Researcher: What surface does the binder cover? The target is the small subunit of phenylpropionate dioxygenase from leotiomyceta, possibly just one domain of it, and the binder is a 71-residue minibinder.

Target sequence: MAQATSDHELIRNCIARYCIGIDLRDWNTFSNAFLDNVKTWVGNLQTQHALTTQLIELTGDKTAQVTTYGKAIHFGVGKDEGKCVTAWGIYQDKLVKGIFNGQEDWRIAERKVTNQAPFSGDLSLIQI

Starting binder sequence: SKWKAKVEKGDDYVTVTLYSDKGLKLTVQIPREIFDLIAYSSDDGDDDDLESFLVGDVDDEDIFFFLLSLI

Computed backbone of the complex, before any changes:
């Protein structure tokens, strides 16, 4: 069993919980990325939030800032099979360390998401 | 949790900020074109400004949480 003991490892896993939670519809995992309970939903789409370039900076004993590039790919299903739309995002996160679910861990306290570029692909998929 | 939302409309981008009563702050800057496709607006929206501010309670199924999942 791997032990996630370093702050960098815990922070990286925290950021990953956001993506994995959405893409797998695991809303408990999704909420464990954030300081508060966040509910969201993704419509009738398959998704992959692929994280790439990431800079993790510890800013204090219990605080961190993280910049992450994210590629959020949305695949149509059913009648929309074969259609795709992609968001090109940057996450600028502030995280705090605390005791969560009885364990020392990190959570996102502040997130700013911006777009590096217009969405690519079939925009009709994101009309609800 | 109780949430509040703020919307700032610019020429190219709309910025949506969500605040929880437990101290979580989430900001999504989304292209104006994408925001318009969702056709989301409040009855209190100000169409004359480059920036429009709406601060109020939102529920768990509000479109703002959907915007979070797009990116």
């Amino acid at each position: 069993m791997a032990q996630a003991t370093s702050d960098h490892e815990l922070i990286r896993n925290c950021i990953a919980r956001y993506c994995i939670g959405i893409d797998l519809r695991d809303w408990n995992t999704f909420s464990n990325a954030f300081l508060d309970n966040v509910k969201t939903w993704v419509g009738n789409l398959q998704t992959q939030h692929a994280l790439t370039t990431q800079l993790i900076e510890l800013t204090g004993d219990k605080t961190a800032q993280v910049t992450t590039y994210g590629k959020a790919i949305h695949f149509g299903v059913g009648k929309d099979e074969g259609k795709c739309v992609t968001a090109w995002g940057i996450y600028q996160d502030k995280l705090v360390k605390g005791i969560f679910n009885g364990q020392e861990d990190w959570r996102i306290a502040e997130r700013k998401v911006t777009n590096q570029a217009p969405f690519s692909g079939d925009l009709s998929l994101i009309q609800i | 949790s109780k949430w509040k939302a703020k919307v700032e409309k610019g020429d190219d981008y709309v910025t949506v900020t969500l605040y929880s009563d437990k101290g979580l702050k989430l900001t999504v800057q989304i292209p104006r074109e994408i925001f318009d496709l969702i056709a989301y607006s409040s009855d209190d929206g100000d169409d004359d400004d480059l920036e429009s501010f709406l601060v109020g309670d939102v529920d768990d199924e509000d479109i703002f949480f959907f915007l979070l999942s797009l990116i």

Modeller: It covers the target's exposed strand around A109 to N115, the loop from F34 to V42, and a helical patch at L123 and I126. The binder's third strand pairs with that target strand, its first helix lies on the patch, and its second helix and tail reach the target's Y18, H49, H74 and Y91. Every structure and outcome here is a computed prediction, with no assay behind it.

Researcher: With the starting design as the baseline, does K25S/I71L leave the binder's affinity intact?

Modeller: Yes, predicted affinity is intact, and the baseline stays. On the binder's third strand, S25 gives up lysine's salt bridge to the target's E110 but keeps the backbone hydrogen bonds to A109 and R111. At the binder's tail, L71 still meets the target's Y91 and V113 and adds F119. The strand pairing seems not to need that salt bridge.

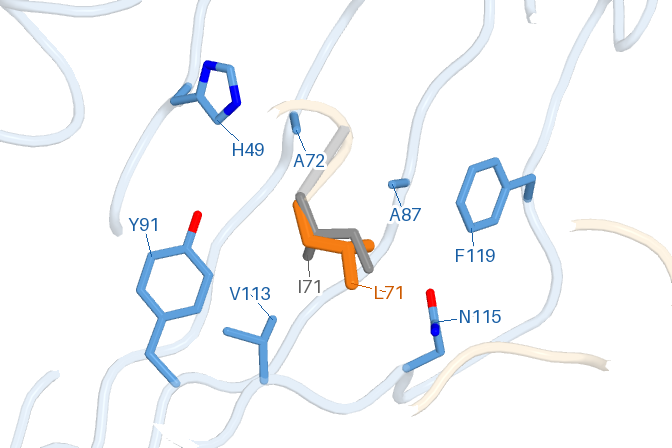
I71L near the target's Y91, V113 and F119, with the old side chain gray, the new one orange and target residues blue. These views use one predicted model apiece and draw its polar contacts as dashes; a bond that most other predictions lack is treated as absent in the text.

Researcher: How's binding affected by D60S?

Modeller: It isn't, really, in the prediction. The binder's D60, in a loop, only grazes the target's K39, and serine makes no lasting contact. There seems little to lose by removing this charge.

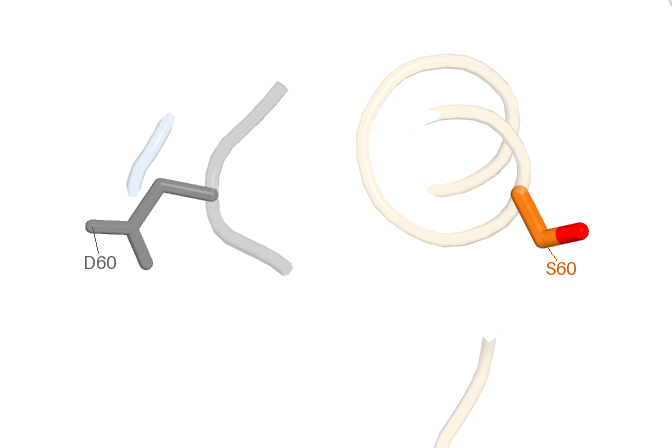
D60S, with the old binder overlaid on the new pose and no target residue near enough to draw.

Researcher: Will F66V let the binder engage the target more strongly?

Modeller: No, it is predicted to engage about as strongly. F66, in the binder's second helix, rests against the target's W41, V42 and I128, while the smaller valine has no stable partner. The ring appears dispensable despite those contacts.

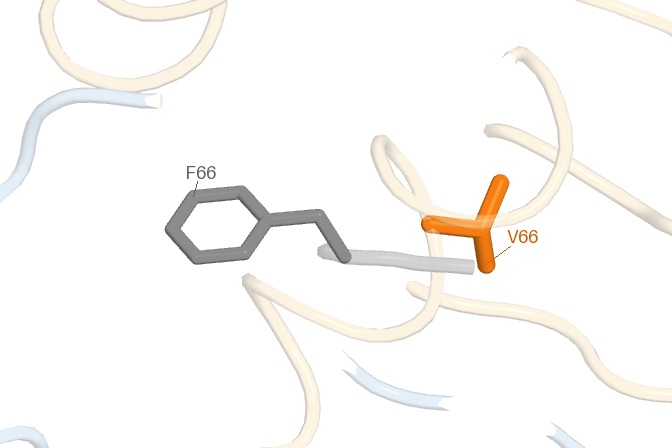
F66V, with the old binder superimposed on the new pose and no target residue within drawing range.

Researcher: If we introduced F66Y/L70F, should we expect the binder to improve?

Modeller: No, expect no meaningful change. The binder's Y66 keeps the target's W41 and I128, loses V42 and hydrogen-bonds to the backbone of Q127. Further along the helix, F70 stays against the target's I126 and trades a backbone hydrogen bond to H74 for side-chain packing. Gains and losses may cancel.

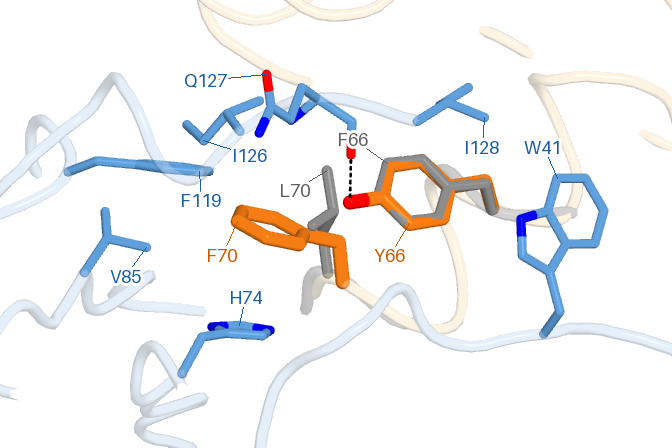
F66Y/L70F among the target's W41, H74, I126, Q127 and I128.

Researcher: Comment on whether L24G favours or disfavours binding to the target.

Modeller: It is predicted to do neither. L24, on the binder's third strand, lies against the target's F34, D36 and A109. Glycine abandons that packing for a backbone hydrogen bond to D36. The binder's S1 and W3 also gain hydrogen bonds to the backbone of the target's N37, which may compensate.

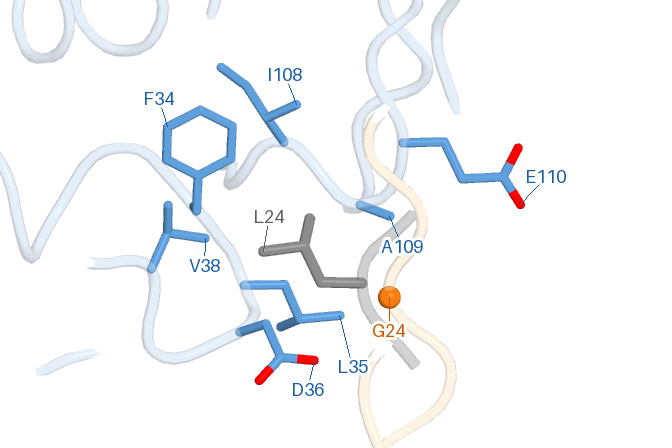
L24G beside the target's F34, D36 and A109.

Researcher: Does the binder's affinity survive I34M?

Modeller: Yes, the modelled affinity holds. In the binder's first helix, I34 touches the target's F119, L123 and I126. Methionine keeps the first two and reaches P118, while the binder's I38 picks up I126. Either oily side chain seems able to cover this patch.

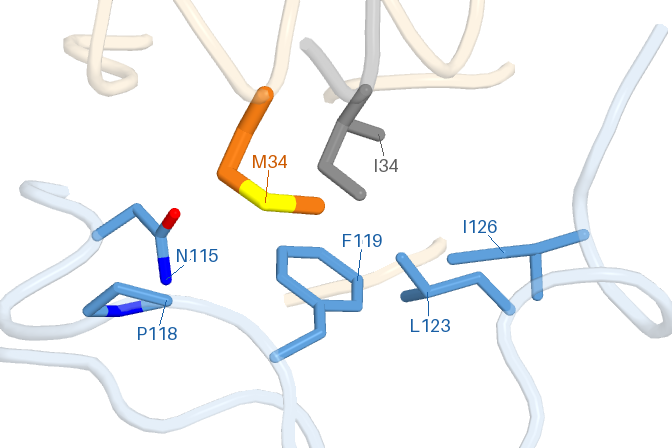
I34M with the target's P118, F119, L123 and I126.

Researcher: How does E61S affect binding?

Modeller: Positively, by the prediction, so this swap enters the baseline. The binder's position 61, in the loop before the second helix, only brushes the target's W41 as either glutamate or serine, so its own contacts don't explain the gain. Elsewhere, the binder's I63 gains the target's I128, S69 gains I22, and the I71 backbone bonds to Y18, while F65 leaves V38. Trimming an acidic loop may let the helix settle differently.

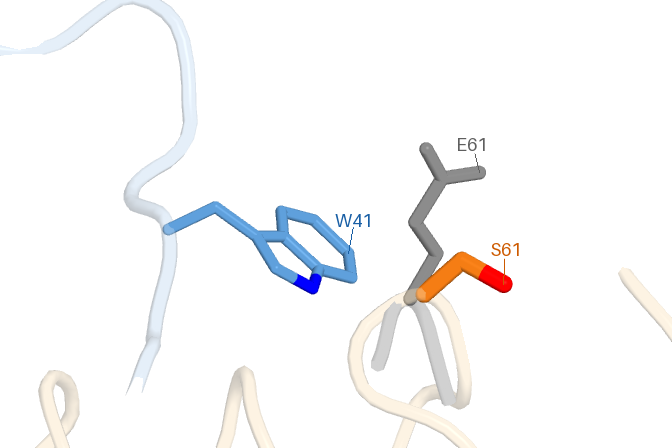
E61S next to the target's W41.

Researcher: On that baseline, will L70N make the binder engage more strongly?

Modeller: No, less strongly in the prediction, so the swap is dropped. The binder's L70 now lies against the target's F119 and I126. Asparagine loses both, though it adds hydrogen bonds to H74 and the W41 backbone. Elsewhere, the binder's P31 comes away from the target's F119, and S69 from I22. A short amide may fit this spot poorly despite the extra bonds.

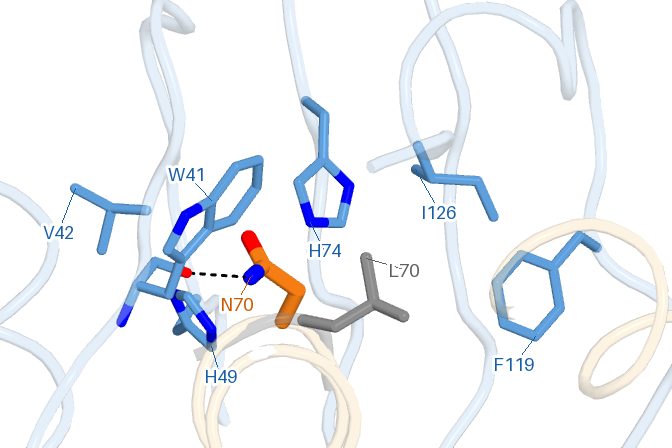
L70N amid the target's W41, H74, F119 and I126.

Researcher: Should we expect an improvement from L24V?

Modeller: No, expect much the same binding. The binder's V24 keeps the target's D36 and exchanges F34 and A109 for L35. As with glycine, a smaller residue appears to be tolerated here.

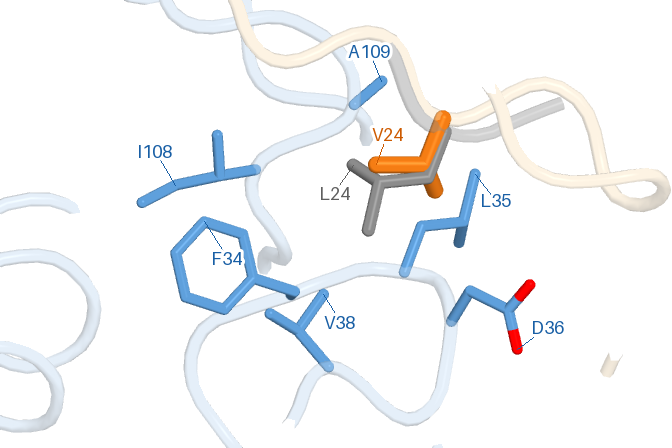
L24V near the target's F34, L35, D36 and A109.

Researcher: Does L70K favour or disfavour binding?

Modeller: Neither, as modelled. The binder's K70 loses leucine's contacts with the target's H74, F119 and I126, and hydrogen-bonds to the backbone of V42 instead. So lost hydrophobic contact cannot by itself explain the asparagine result. Lysine's length and flexibility may give it an alternative that asparagine lacks.

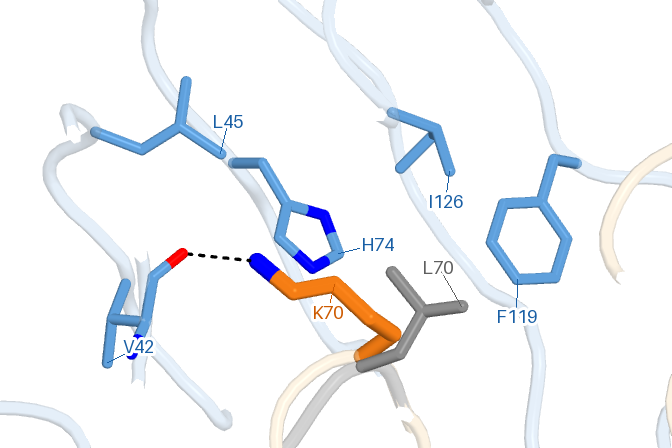
L70K with the target's V42, H74, F119 and I126.

Researcher: Does S69I/I71N leave affinity intact?

Modeller: Yes, computed affinity is about the same. The binder's I69 retains the target's I22 and H49 but cannot make serine's hydrogen bond to the W41 backbone. The binder's N71 keeps the target's Y91 and V113, loses Y18, A87 and F119, and hydrogen-bonds to N115. That new polar contact may offset the losses, though the trial cannot separate the swaps.

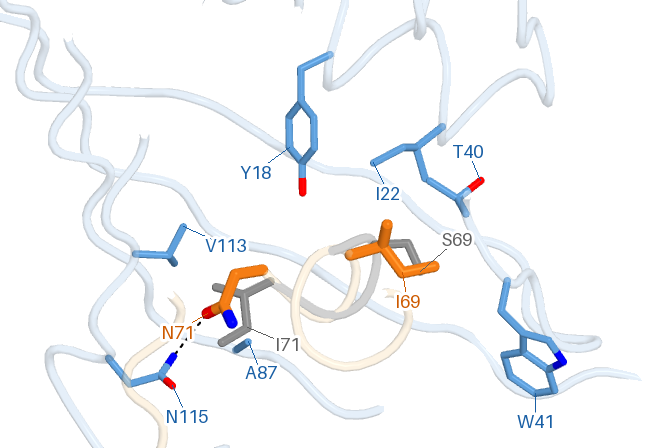
S69I/I71N among the target's Y18, I22, W41, V113 and N115.

Researcher: What does K22H do to binding?

Modeller: Very little, the prediction says. The binder's K22, in the loop before the third strand, leans on the target's D36. Histidine does too and adds a hydrogen bond, which may be worth little where water competes for the same groups.

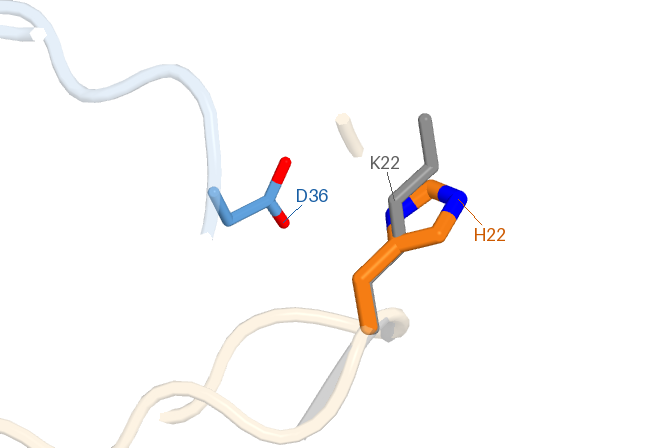
K22H beside the target's D36.

Researcher: Will V28L give stronger engagement?

Modeller: No, predicted strength is about level. On the binder's third strand, V28 hardly reaches the target's V113, and the longer leucine sits against it. However, the binder's L26 loses the target's V38, and I71 loses A87 and F119. The added bulk may just redistribute the packing.

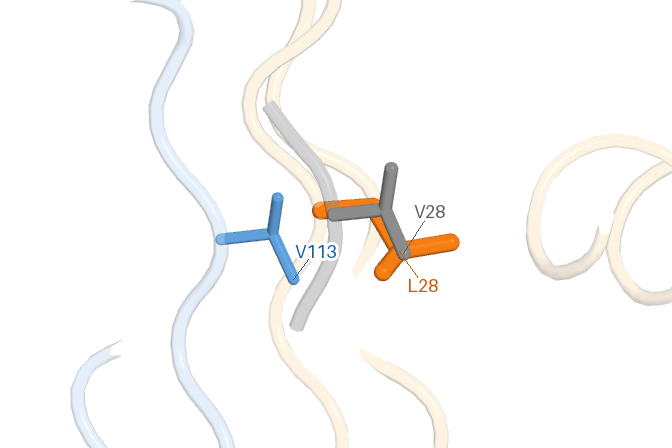
V28L next to the target's V113.

Researcher: If we introduced S69V/L70F, should we expect a better binder?

Modeller: No, expect a decline, so the baseline stands. The binder's V69 touches the target's I22 and T40 but loses the hydrogen bonds to W41 and H49. The binder's F70 lies against the target's H74, A87 and F119 and leaves I126. Isoleucine at 69 kept the H49 bond, so its loss could matter. F70 was tolerated in another pairing, but neither swap can be singled out.

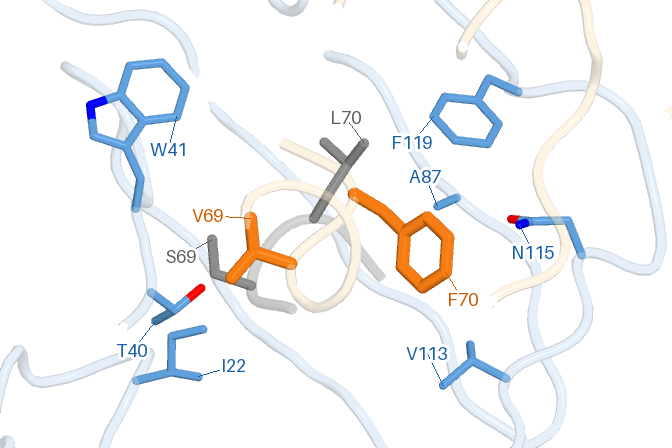
S69V/L70F with the target's I22, T40, W41, A87 and F119.

Researcher: Comment on whether F65N/F66L favours or disfavours binding.

Modeller: It is predicted to disfavour binding and isn't kept. The binder's N65 shifts its backbone hydrogen bond from the target's T40 to W41, and L66 keeps W41 and I128 but loses V42. The binder's L68 also loses its backbone bond to the target's Y18. Since valine was tolerated at 66, suspicion falls on putting a small polar residue at 65, though that swap is never tried alone.

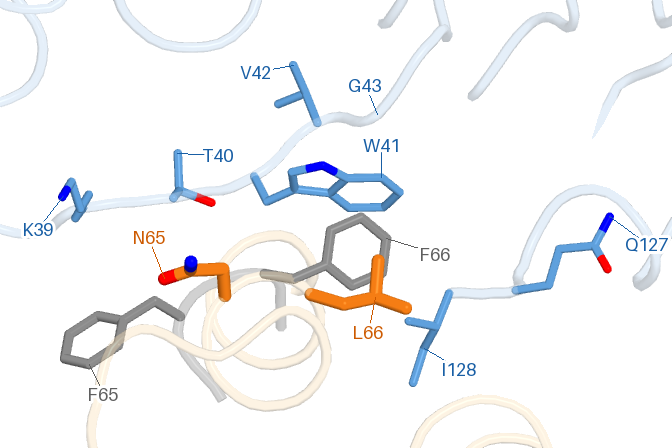
F65N/F66L along the target's T40, W41, V42 and I128.

Researcher: Is affinity left intact by I30Q?

Modeller: Yes, predicted affinity is preserved. I30, on the binder's third strand, only skims the target's N115, whereas glutamine's amide hydrogen-bonds to it. Losses elsewhere, including the binder's P31 against the target's F119, may balance that.

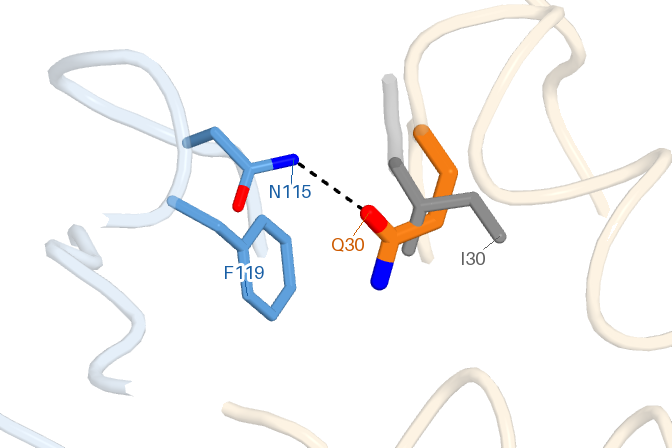
I30Q near the target's N115 and F119.

Researcher: How's binding affected by L24F?

Modeller: Negatively, in the prediction, and leucine stays. The binder's F24 keeps the target's F34, D36 and A109 and adds V38 and I108. But the neighbouring K25 loses its backbone hydrogen bond to the target's A109. With glycine and valine both tolerated, the likely reading is that the ring is too bulky and loosens the strand pairing.

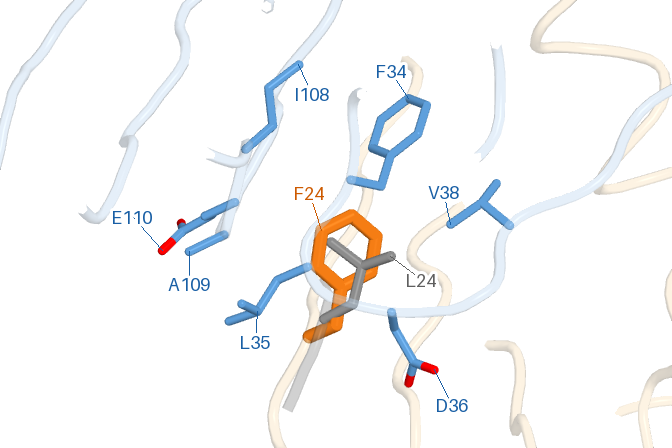
L24F among the target's F34, D36, V38, I108 and A109.

Researcher: Will Q29T/F66R let the binder engage the target more strongly?

Modeller: Yes, it is predicted to engage more strongly, and both swaps join the baseline. The binder's T29 keeps the backbone bonds to the target's V113 and N115 but loses T114. The binder's R66 keeps the target's W41 and gives up V42 and I128. Nearby, the binder's V28 gains the target's V113, and L24 and F65 gain V38. Threonine generally suits strands, and arginine can lie along a tryptophan ring, but these are inferences and neither swap can be credited alone.

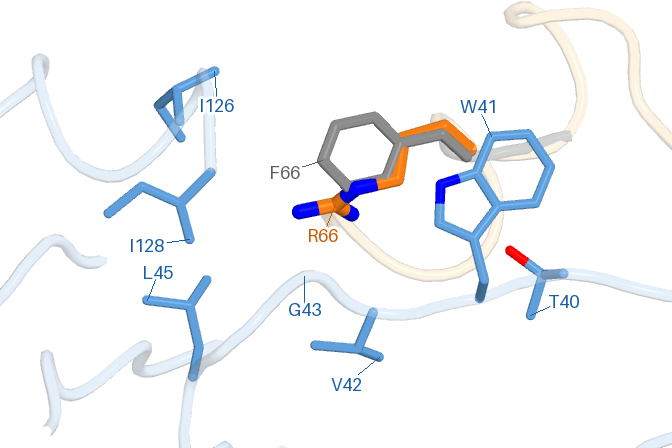
F66R with the target's W41, V42 and I128.

Researcher: Which design comes out best overall?

Modeller: The one carrying Q29T/E61S/F66R. It is predicted to bind better than the starting design, with a confidently modelled interface.

Final binder sequence: SKWKAKVEKGDDYVTVTLYSDKGLKLTVTIPREIFDLIAYSSDDGDDDDLESFLVGDVDDSDIFFRLLSLI

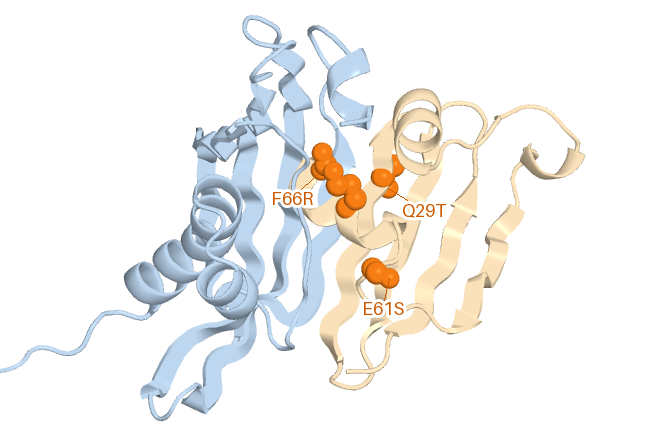
The whole final complex, with the target pale blue, the binder pale orange and side chains that differ from the start as orange spheres.

Researcher: So what does this target want from a binder?

Modeller: The predictions favour a strand whose backbone, at binder positions 25, 27 and 29, pairs with the target's A109, R111 and V113. Binder position 24 should be leucine or smaller. The target's F119, L123 and I126 suit a hydrophobic partner, such as isoleucine or methionine at binder position 34.

The binder's residues 68 to 71 anchor its far end through backbone hydrogen bonds to the target's Y18, H49, H74 and Y91. There the predictions support keeping phenylalanine at 65, serine at 69 and leucine at 70, although lysine also serves at 70. They favour serine over glutamate at 61, and threonine at 29 together with arginine at 66, a position that accepts varied side chains.

They argue against phenylalanine at 24, asparagine at 70, and the pairs S69V/L70F and F65N/F66L. An extra contact or hydrogen bond often brings no predicted gain, so it is worth checking that a swap leaves the backbone anchors in place.